# Reshaping a Helical Minibinder Against Elongation Factor Tu, Trial by Trial

The surface covered here is a patch of strands and loops, with a short helix at one edge. Greasy side chains, several of them aromatic, sit among small residues, exposed backbone and an arginine-bearing loop. It belongs to elongation factor Tu from Gammaproteobacteria, possibly a single domain of it. The protein delivers aminoacyl-tRNA to the ribosome.

The binder is an 84-residue helical minibinder. Both the structures and the verdicts on binding are computed, not measured: each comes from how a structure prediction model judged the interface.

Target sequence: MSFTILAEVEVIKVEHKDCLARFASGARPTISYKGLEVSGSSFASCAINLGDVEEAFPGDKLEIEIGFLNPELHESLMYVGLEFGLYAGPWMIAKGTVSLLSNSI

Starting binder sequence: MSKKEYIRRAEEIAEKLAEAIKKGDEKMLDRAIKEFHSLTLSALKYAGVMFFMDVIWAVAEAMKERGVNYDEYAAEIMKGMKNQ

In silico complex, binder last:
């Protein structure tokens, strides 16, 4: 049961006095993929992989792989072109768009 | 408080969250959410945003071990956190 996505993301500066913007492989943000137009927000626990990139900084644009703590819940809801936000707690740290869906059996 | 202690406290909070959700006990849930906010914001200040996310993940993972999917409650759990 392995569901991952590839996505193009732009890293955003966190607007919080104690938060240092850090976006690295193994970060475990929360993804919200119903967008701002959906009533209520839907968050999902995920983990990111930047491939050969060790760390990204605000303003950077890159392709990442995203895996899910509860993959079965999200597999049927995602599609190529879906826009989402990545969050550290309640603060947005990246915006993205799904570029590929992947299941590894 | 050490990183190991943050993770242990995350597991304790996850147990309280899961129990409150299973019982439908709104007062227990409110208290557990406040503990979650306090612990995670402390973790952010102590060791930064990567560790902050790790503590949140630890809560979600421990809730999953107790049969409760954090994702279904994440919006409620995070509510009000920005105001702290």
């Amino acid at each position: 049961m392995s569901f991952t996505i590839l996505a193009e993301v732009e890293v955003i500066k966190v607007e919080h006095k104690d938060c240092l913007a850090r976006f690295a492989s193994g970060a475990r943000p929360t993804i919200s993929y119903k967008g701002l137009e959906v009533s209520g927000s839907s968050f999902a626990s995920c983990a990111i992989n930047l491939g050969d990139v060790e760390e990204a900084f605000p303003g950077d644009k890159l392709e990442i792989e995203i895996g899910f703590l509860n993959p079965e819940l999200h597999e049927s809801l995602m599609y190529v072109g879906l826009e989402f936000g990545l969050y550290a707690g309640p603060w947005m740290i990246a915006k993205g768009t799904v570029s590929l869906l992947s299941n590894s059996i | 408080m050490s990183k190991k202690e943050y993770i242990r406290r995350a597991e304790e909070i996850a147990e309280k969250l899961a129990e409150a959700i299973k019982k439908g006990d709104e007062k227990m849930l409110d208290r557990a959410i406040k503990e979650f906010h306090s612990l995670t914001l402390s973790a952010l200040k102590y060791a930064g945003v990567m560790f902050f996310m790790d503590v949140i993940w630890a809560v979600a993972e421990a809730m999953k071990e107790r049969g409760v999917n954090y994702d279904e409650y994440a919006a409620e759990i995070m509510k009000g956190m920005k105001n702290q």

On the target, Phe43 to Ala47, Ala88 and Trp91 lie in strands, while Cys19 to Pro29 and Leu69 to Pro90 contribute loop residues. The binder met them mainly with helices 2, 3 and 4. In helix 3, Phe52, Met53 and Trp57 formed a greasy core. Leu41 and Leu44 flanked it from helix 2, and Asp71, Ala74 and Met78 from helix 4. Every trial below was compared with the best design so far, the baseline.

## 1. Met53Ile + Lys82His

Met53, in helix 3, touched target Arg28, Pro29, Ala88 and Ile93. Lys82, in the C-terminal loop, lay against target Pro90 and Trp91.

The read on Met53Ile + Lys82His: probably a large loss in affinity. The baseline stayed as it was. Ile53 no longer reached target Ile93, and His82 kept Pro90 but not Trp91. A likely reason is that the shorter, branched isoleucine filled less of the greasy pocket, though the histidine may have contributed.

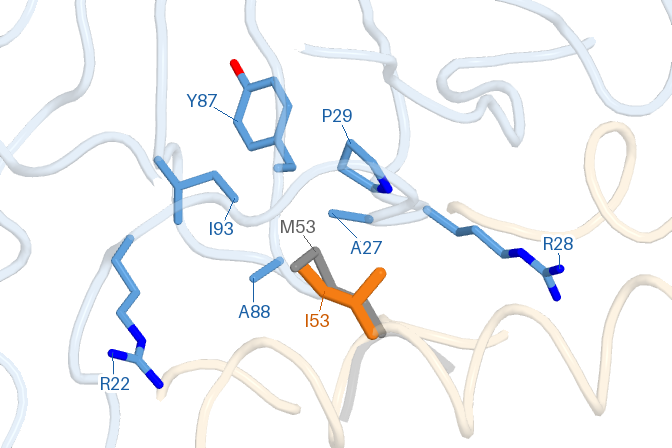
Met53Ile beside target residues Arg28, Pro29, Ala88 and Ile93, with the old side chain in gray, the new one in orange and the target in blue. In every panel, a dashed line is a polar contact in that particular model; the text follows the consensus of the predictions, so the two can differ.

## 2. Leu44Met + Asp71Glu

Leu44, in helix 2, rested on target Cys19. Asp71, in helix 4, touched target Ala44 and hydrogen-bonded through its side chain to the backbone of Ser45 and to His74.

With Leu44Met + Asp71Glu introduced into the binder, binding to the target was predicted to stay about the same, and the baseline was kept. Met44 added a contact with target Trp91. Glu71 kept its predecessor's bonds and gained Phe43 and Asn70. Both swaps preserved chemical character, greasy for greasy and acid for acid, which probably explains the small effect.

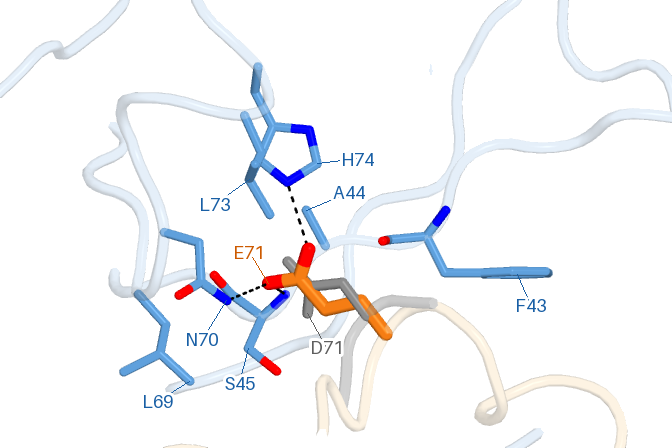
Asp71Glu near target residues Phe43, Ala44, Ser45, Asn70 and His74.

## 3. Phe52Tyr + Met81Leu

Phe52, in the middle of helix 3, lay against target Ala88, Gly89 and Trp91. Met81, in the C-terminal loop, touched target Pro90.

Judged against the baseline, the predicted effect of Phe52Tyr + Met81Leu on binding was a large reduction, so neither mutation was carried forward. Yet Tyr52 and Leu81 touched the same target residues as before; the only nearby loss was Lys82's contact with Trp91. The contacts don't account for so large a drop. The added polar hydroxyl may have suited this greasy spot poorly, but that is a guess.

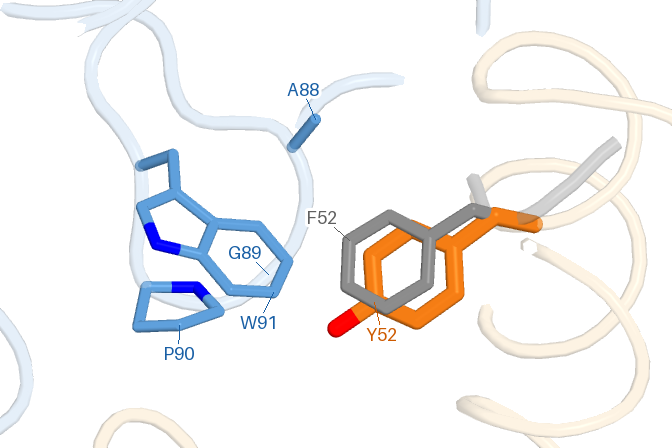
Phe52Tyr against target residues Ala88, Gly89, Pro90 and Trp91.

## 4. Glu72Lys + Ala74Tyr

Both positions are in helix 4. Glu72 had no lasting contact with the target, and the small Ala74 touched only target Phe43.

Predicted binding to the target under Glu72Lys + Ala74Tyr was improved, and the pair became the new baseline. Tyr74 spread over target Thr30, Leu36, Phe43 and Gly89, and its side chain hydrogen-bonded to the backbone of Gly89. Lys72 still touched nothing steadily. The larger aromatic ring plausibly helped by covering more greasy surface, but the two mutations were not separated.

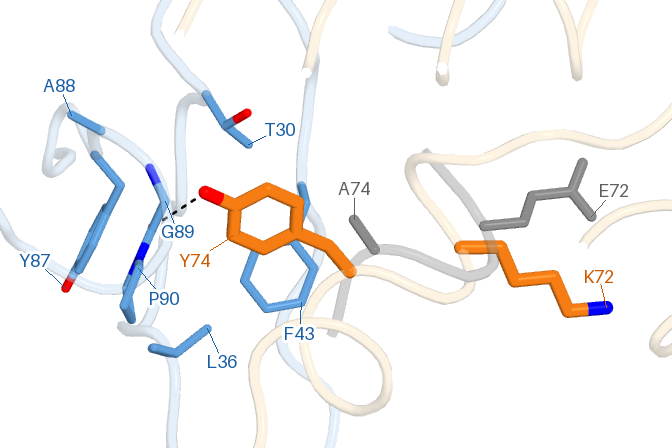
Glu72Lys and Ala74Tyr, with target residues Thr30, Leu36, Phe43 and Gly89 around them.

## 5. Phe52Glu + Tyr74Thr

Phe52 still sat on target Ala88, Gly89 and Trp91, and Tyr74 held the contacts just described.

In terms of binding the target, Phe52Glu + Tyr74Thr presumably made the binder far inferior to the baseline, which was retained. Glu52 had only glancing contact with Ala88, Gly89 and Pro90. Thr74 hydrogen-bonded to Ser41 and to the backbone of Phe43, but gave up Thr30, Leu36 and Gly89. The likely reason is the replacement of two greasy aromatic surfaces, one of them by a charge.

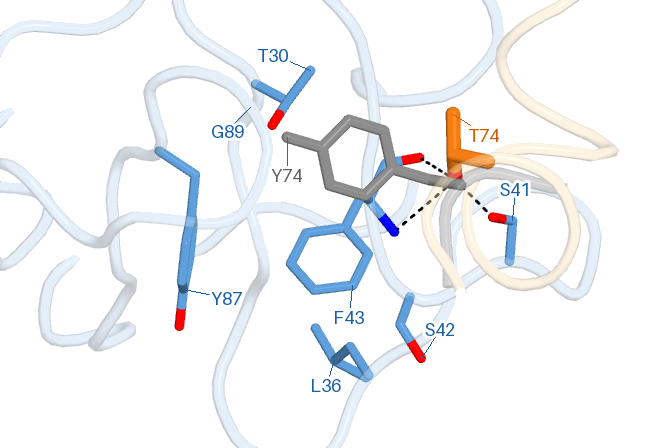
Tyr74Thr near target residues Thr30, Leu36, Ser41, Phe43 and Gly89.

## 6. Ile56Thr + Tyr70Asn

These residues sat at the margins. Ile56, in helix 3, brushed target Gly89, and Tyr70, in helix 4, brushed target Ser45.

Ile56Thr + Tyr70Asn was predicted to be strongly unfavorable for binding, and the baseline did not change. Neither new side chain kept a steady target contact. Elsewhere, Leu41 lost Trp91 and Leu44 lost Cys19. Such slight direct contacts cannot explain the size of the drop. Both mutations swapped bulk for polarity, which may have disturbed the binder itself, though nothing here shows that.

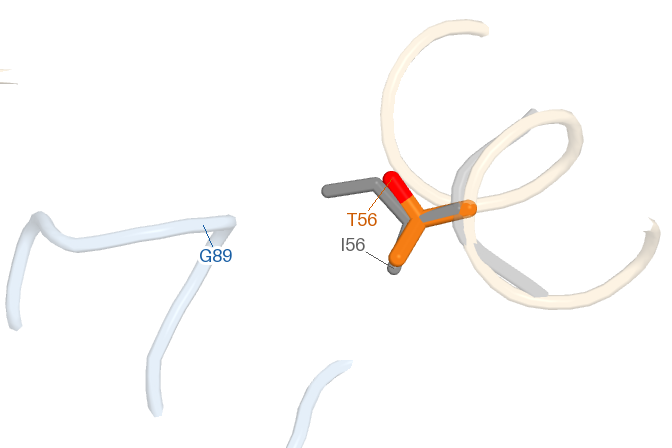
Ile56Thr beside target residue Gly89.

## 7. Leu44Phe + Met81Arg

In the baseline, Leu44 touched target Asp18 and Cys19, and Met81 touched target Pro90.

The read on Leu44Phe + Met81Arg: probably a loss in affinity, and a large one. The baseline stood. The model could not place either new side chain with confidence, so no contacts can be compared. Phenylalanine is bulkier than leucine, and arginine brings charge to a spot that had held a greasy residue; either could be at fault.

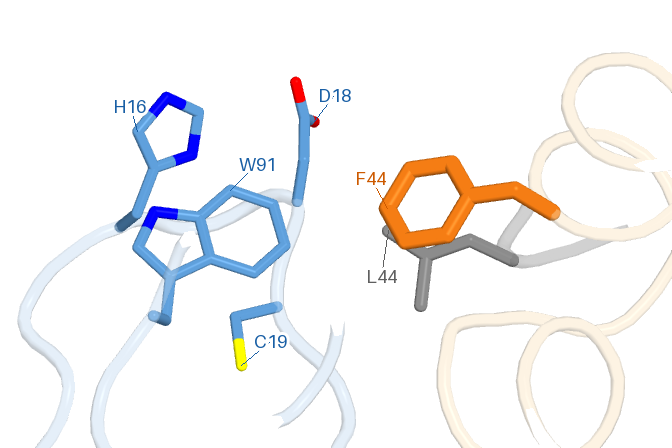
Leu44Phe in the neighborhood of target residues His16, Asp18, Cys19 and Trp91.

## 8. Met50Ser + Met53Val

Both methionines are in helix 3. Met50 touched target Arg22 and Ala27; Met53 covered target Ala27, Arg28, Pro29, Ala88 and Ile93.

With Met50Ser + Met53Val in the binder, binding to the target was predicted to weaken greatly, and the baseline was kept. Ser50 exchanged its predecessor's contacts for a hydrogen bond to the backbone of Ala24. Val53 kept everything except Ile93. Two long greasy side chains had become short ones, and the lost coverage probably outweighed the new bond.

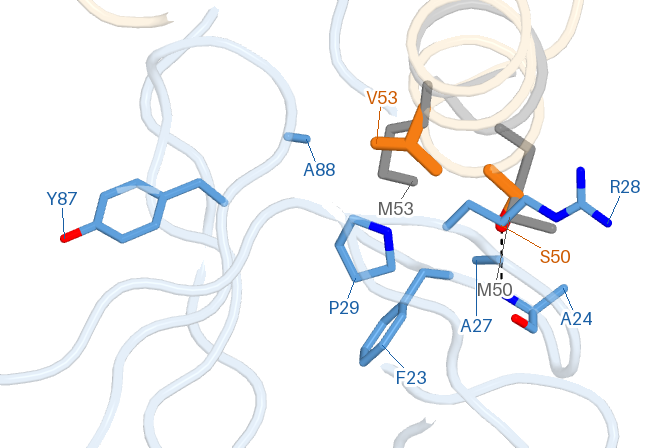
Met50Ser and Met53Val near target residues Ala24, Ala27, Arg28, Pro29 and Ala88.

## 9. Val49Ile + Met50Phe

Val49, in helix 3, touched target Cys19, Leu20 and Arg22. Its neighbor Met50 touched target Arg22 and Ala27.

The predicted effect of Val49Ile + Met50Phe on binding, judged against the baseline, was a large reduction, and the design was set aside. Ile49 held Cys19 and picked up Ala88, but lost Leu20 and Arg22. Phe50 moved onto Ala24, Gly26 and Ala27. Both new side chains are greasy, so polarity is not the problem; their extra bulk may have fitted poorly.

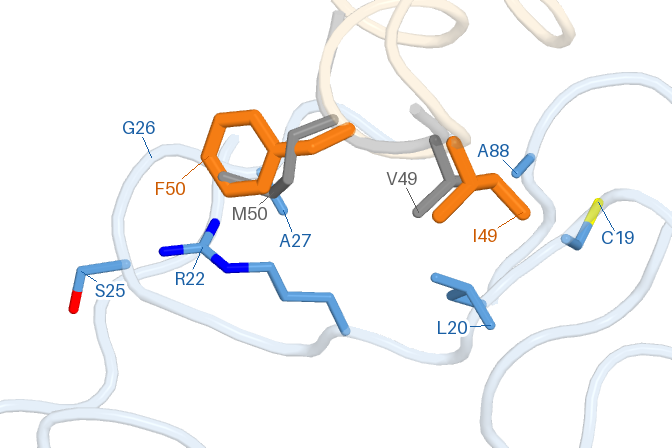
Val49Ile and Met50Phe over target residues Cys19, Leu20, Arg22, Gly26, Ala27 and Ala88.

## 10. Leu41Val + Leu44Asn

Both leucines are in helix 2. Leu41 lay on target Trp91, and Leu44 on target Asp18 and Cys19.

Binding to the target under Leu41Val + Leu44Asn was predicted to be badly impaired, leaving the baseline in place. Val41 lost Trp91. Asn44 hydrogen-bonded to the backbone of Asp18 but no longer rested on Cys19. The likely cause is lost greasy contact, from a shorter side chain at one position and a polar one at the other.

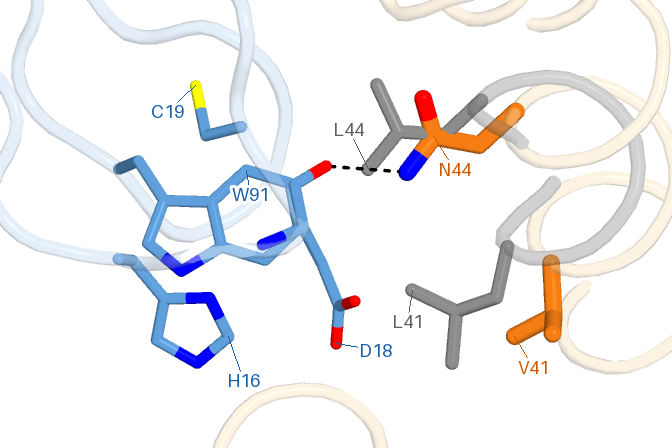
Leu41Val and Leu44Asn near target residues Asp18, Cys19 and Trp91.

## 11. Tyr74Met + Met78Val

Both positions are in helix 4. Tyr74 covered target Thr30, Leu36, Phe43 and Gly89 and bonded to the backbone of Gly89. Met78 touched target Gly89 and Pro90.

In terms of binding the target, Tyr74Met + Met78Val presumably left the binder far inferior to the baseline, which carried on. Met74 kept Thr30, Leu36 and Phe43 but lost Gly89 along with the hydrogen bond. Val78 held both its contacts. Loss of the aromatic ring is a plausible reason, although the shorter Val78 may share the blame.

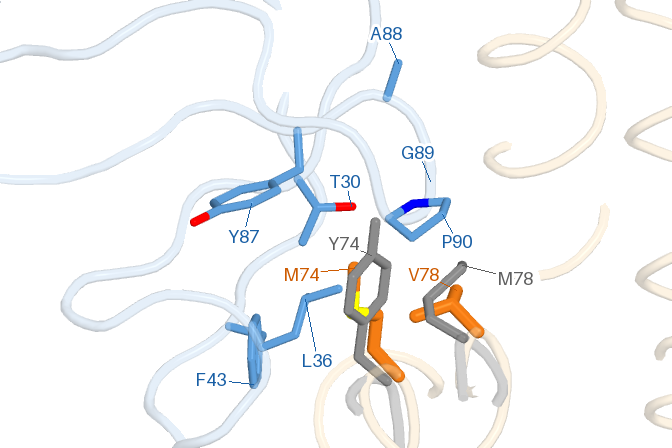
Tyr74Met and Met78Val near target residues Thr30, Leu36, Phe43, Gly89 and Pro90.

## 12. Leu41Met + Tyr74Phe

Leu41 rested on target Trp91. Tyr74 had the same contacts as in the previous trial, including its bond to the backbone of Gly89.

Leu41Met + Tyr74Phe was predicted to be neutral for binding, and the baseline was kept. Met41 still touched Trp91. Phe74 kept Thr30 and Phe43 but gave up Leu36, Gly89 and the hydrogen bond. The aromatic ring therefore seems to matter more than the hydroxyl, unless Met41 masked a small cost.

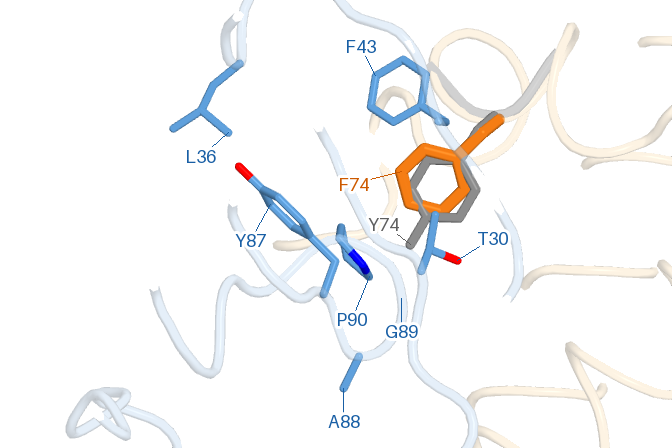
Tyr74Phe beside target residues Thr30, Leu36, Phe43 and Gly89.

## 13. Leu44Tyr + Asn69Leu

Leu44 touched target Asp18 and Cys19. Asn69, in the loop before helix 4, grazed target Asn70 and Leu73.

The read on Leu44Tyr + Asn69Leu: probably a large loss in affinity, with no change to the baseline. Tyr44 kept Asp18 and Cys19 and added hydrogen bonds to their backbone, while Leu69 settled on Leu73. Direct contacts grew, so they don't explain the result. Met53 did lose Ile93, and the bulk of Tyr44 may have been a poor fit.

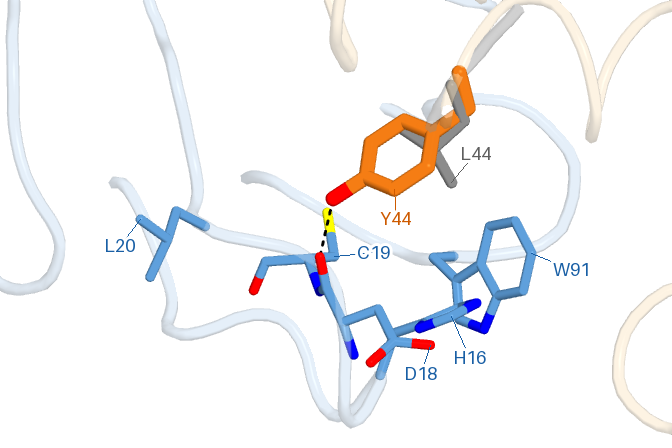
Leu44Tyr with target residues Asp18, Cys19, Leu20 and Trp91.

## 14. Tyr74Ala + Met81Pro

Tyr74 again supplied its broad contact and its bond to Gly89, and Met81 touched target Pro90.

With Tyr74Ala + Met81Pro introduced, binding to the target was expected to weaken greatly, so the baseline remained. Ala74 only grazed Phe43, and Pro81 made no lasting contact. The simplest inference is that too much greasy surface was removed, with the two mutations sharing responsibility.

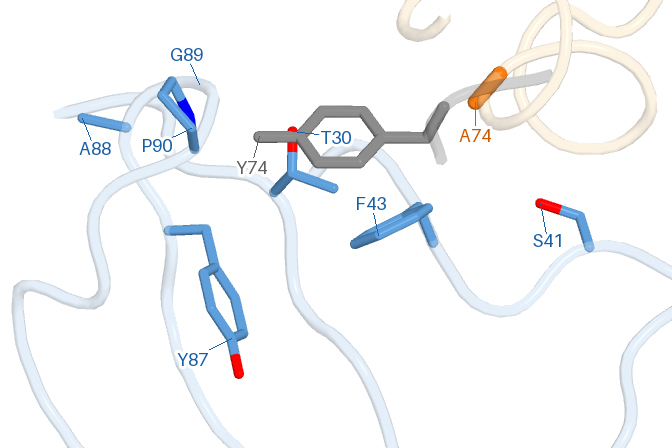
Tyr74Ala near target residues Thr30, Phe43, Gly89 and Pro90.

## 15. Leu44Ile + Asp54Ser

Leu44 touched target Asp18 and Cys19. Asp54, in helix 3, formed a salt bridge with target Arg28.

Judged against the baseline, the predicted effect of Leu44Ile + Asp54Ser on binding was an improvement, and the design became the new baseline. Ile44 shifted to Leu20, and Ser54 made no steady contact. Met50 gained Phe23 and Ala24, while Leu41 lost Trp91. Losing a salt bridge would not be expected to help, so the contacts leave the gain only partly explained; greasy contact with Leu20 may have contributed.

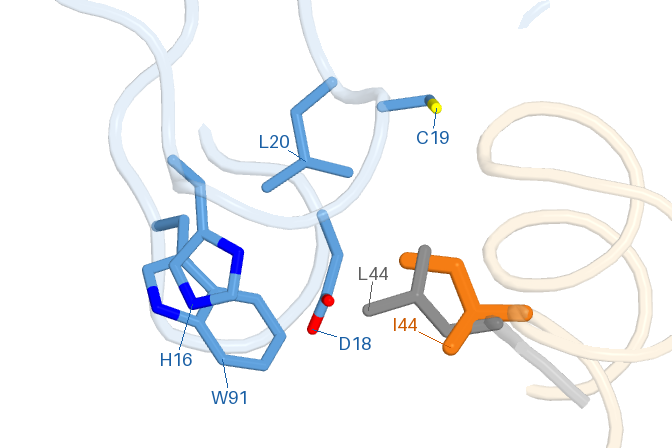
Leu44Ile near target residues Asp18, Cys19, Leu20 and Trp91.

## 16. Phe52Tyr + Lys64Arg

Phe52 lay on target Ala88, Gly89 and Trp91. Lys64, in helix 3, touched target Leu69 and Asn70 and hydrogen-bonded to Asn70 and to the backbone of Leu69.

Predicted binding to the target under Phe52Tyr + Lys64Arg was severely impaired, and the baseline was kept. Tyr52 again touched the same residues as phenylalanine. Arg64 gained a salt bridge with target Glu72 but lost its bond to the Leu69 backbone. That lost bond is one possible reason; the tyrosine's polar hydroxyl is another.

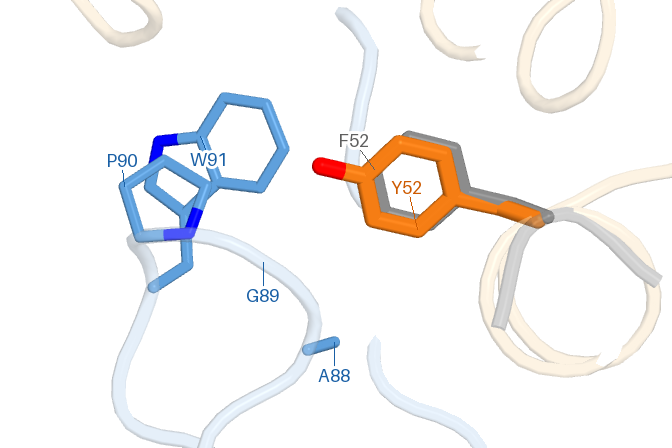
Phe52Tyr against target residues Ala88, Gly89, Pro90 and Trp91.

## What this target wants from a binder

The best design combined Leu44Ile, Asp54Ser, Glu72Lys and Ala74Tyr, and was predicted to bind far better than the starting design.

Final binder sequence: MSKKEYIRRAEEIAEKLAEAIKKGDEKMLDRAIKEFHSLTLSAIKYAGVMFFMSVIWAVAEAMKERGVNYDKYYAEIMKGMKNQ

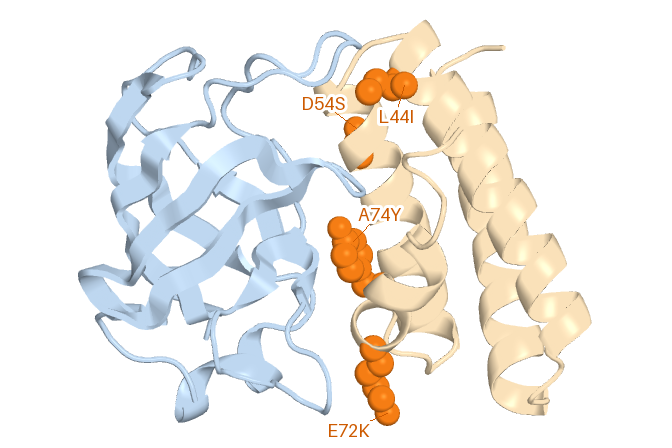
The whole final complex, with the target in pale blue, the binder in pale orange and the side chains that differ from the start as orange spheres.

The predictions favored a greasy center in helix 3. Phe52 served target Ala88, Gly89 and Trp91, and every design that replaced it, twice with tyrosine and once with glutamate, was predicted to be much weaker. Met53 appeared to need its length to reach Ile93, since isoleucine and valine both fell short. Met50 fared poorly as either serine or phenylalanine. Each of these changes had a partner, so the blame remains shared.

At position 74, the predictions favored an aromatic ring over target Phe43 and Thr30. Tyrosine arrived with a gain and phenylalanine roughly held it, whereas threonine, methionine and alanine all appeared in much weaker designs. Position 44 favored a mid-sized aliphatic side chain: isoleucine came with a gain and methionine was neutral, while phenylalanine, tyrosine and asparagine came with large losses.

At the edges, the predictions favored keeping Met81 near Pro90 and Lys64 near Leu69 and Asn70, and an acid at 71 to bond with the Ser45 backbone. The things to avoid are polar or charged groups in the greasy center, shortened side chains where reach matters, and trust in contacts alone: several designs kept or gained contacts and were still predicted to bind far less well.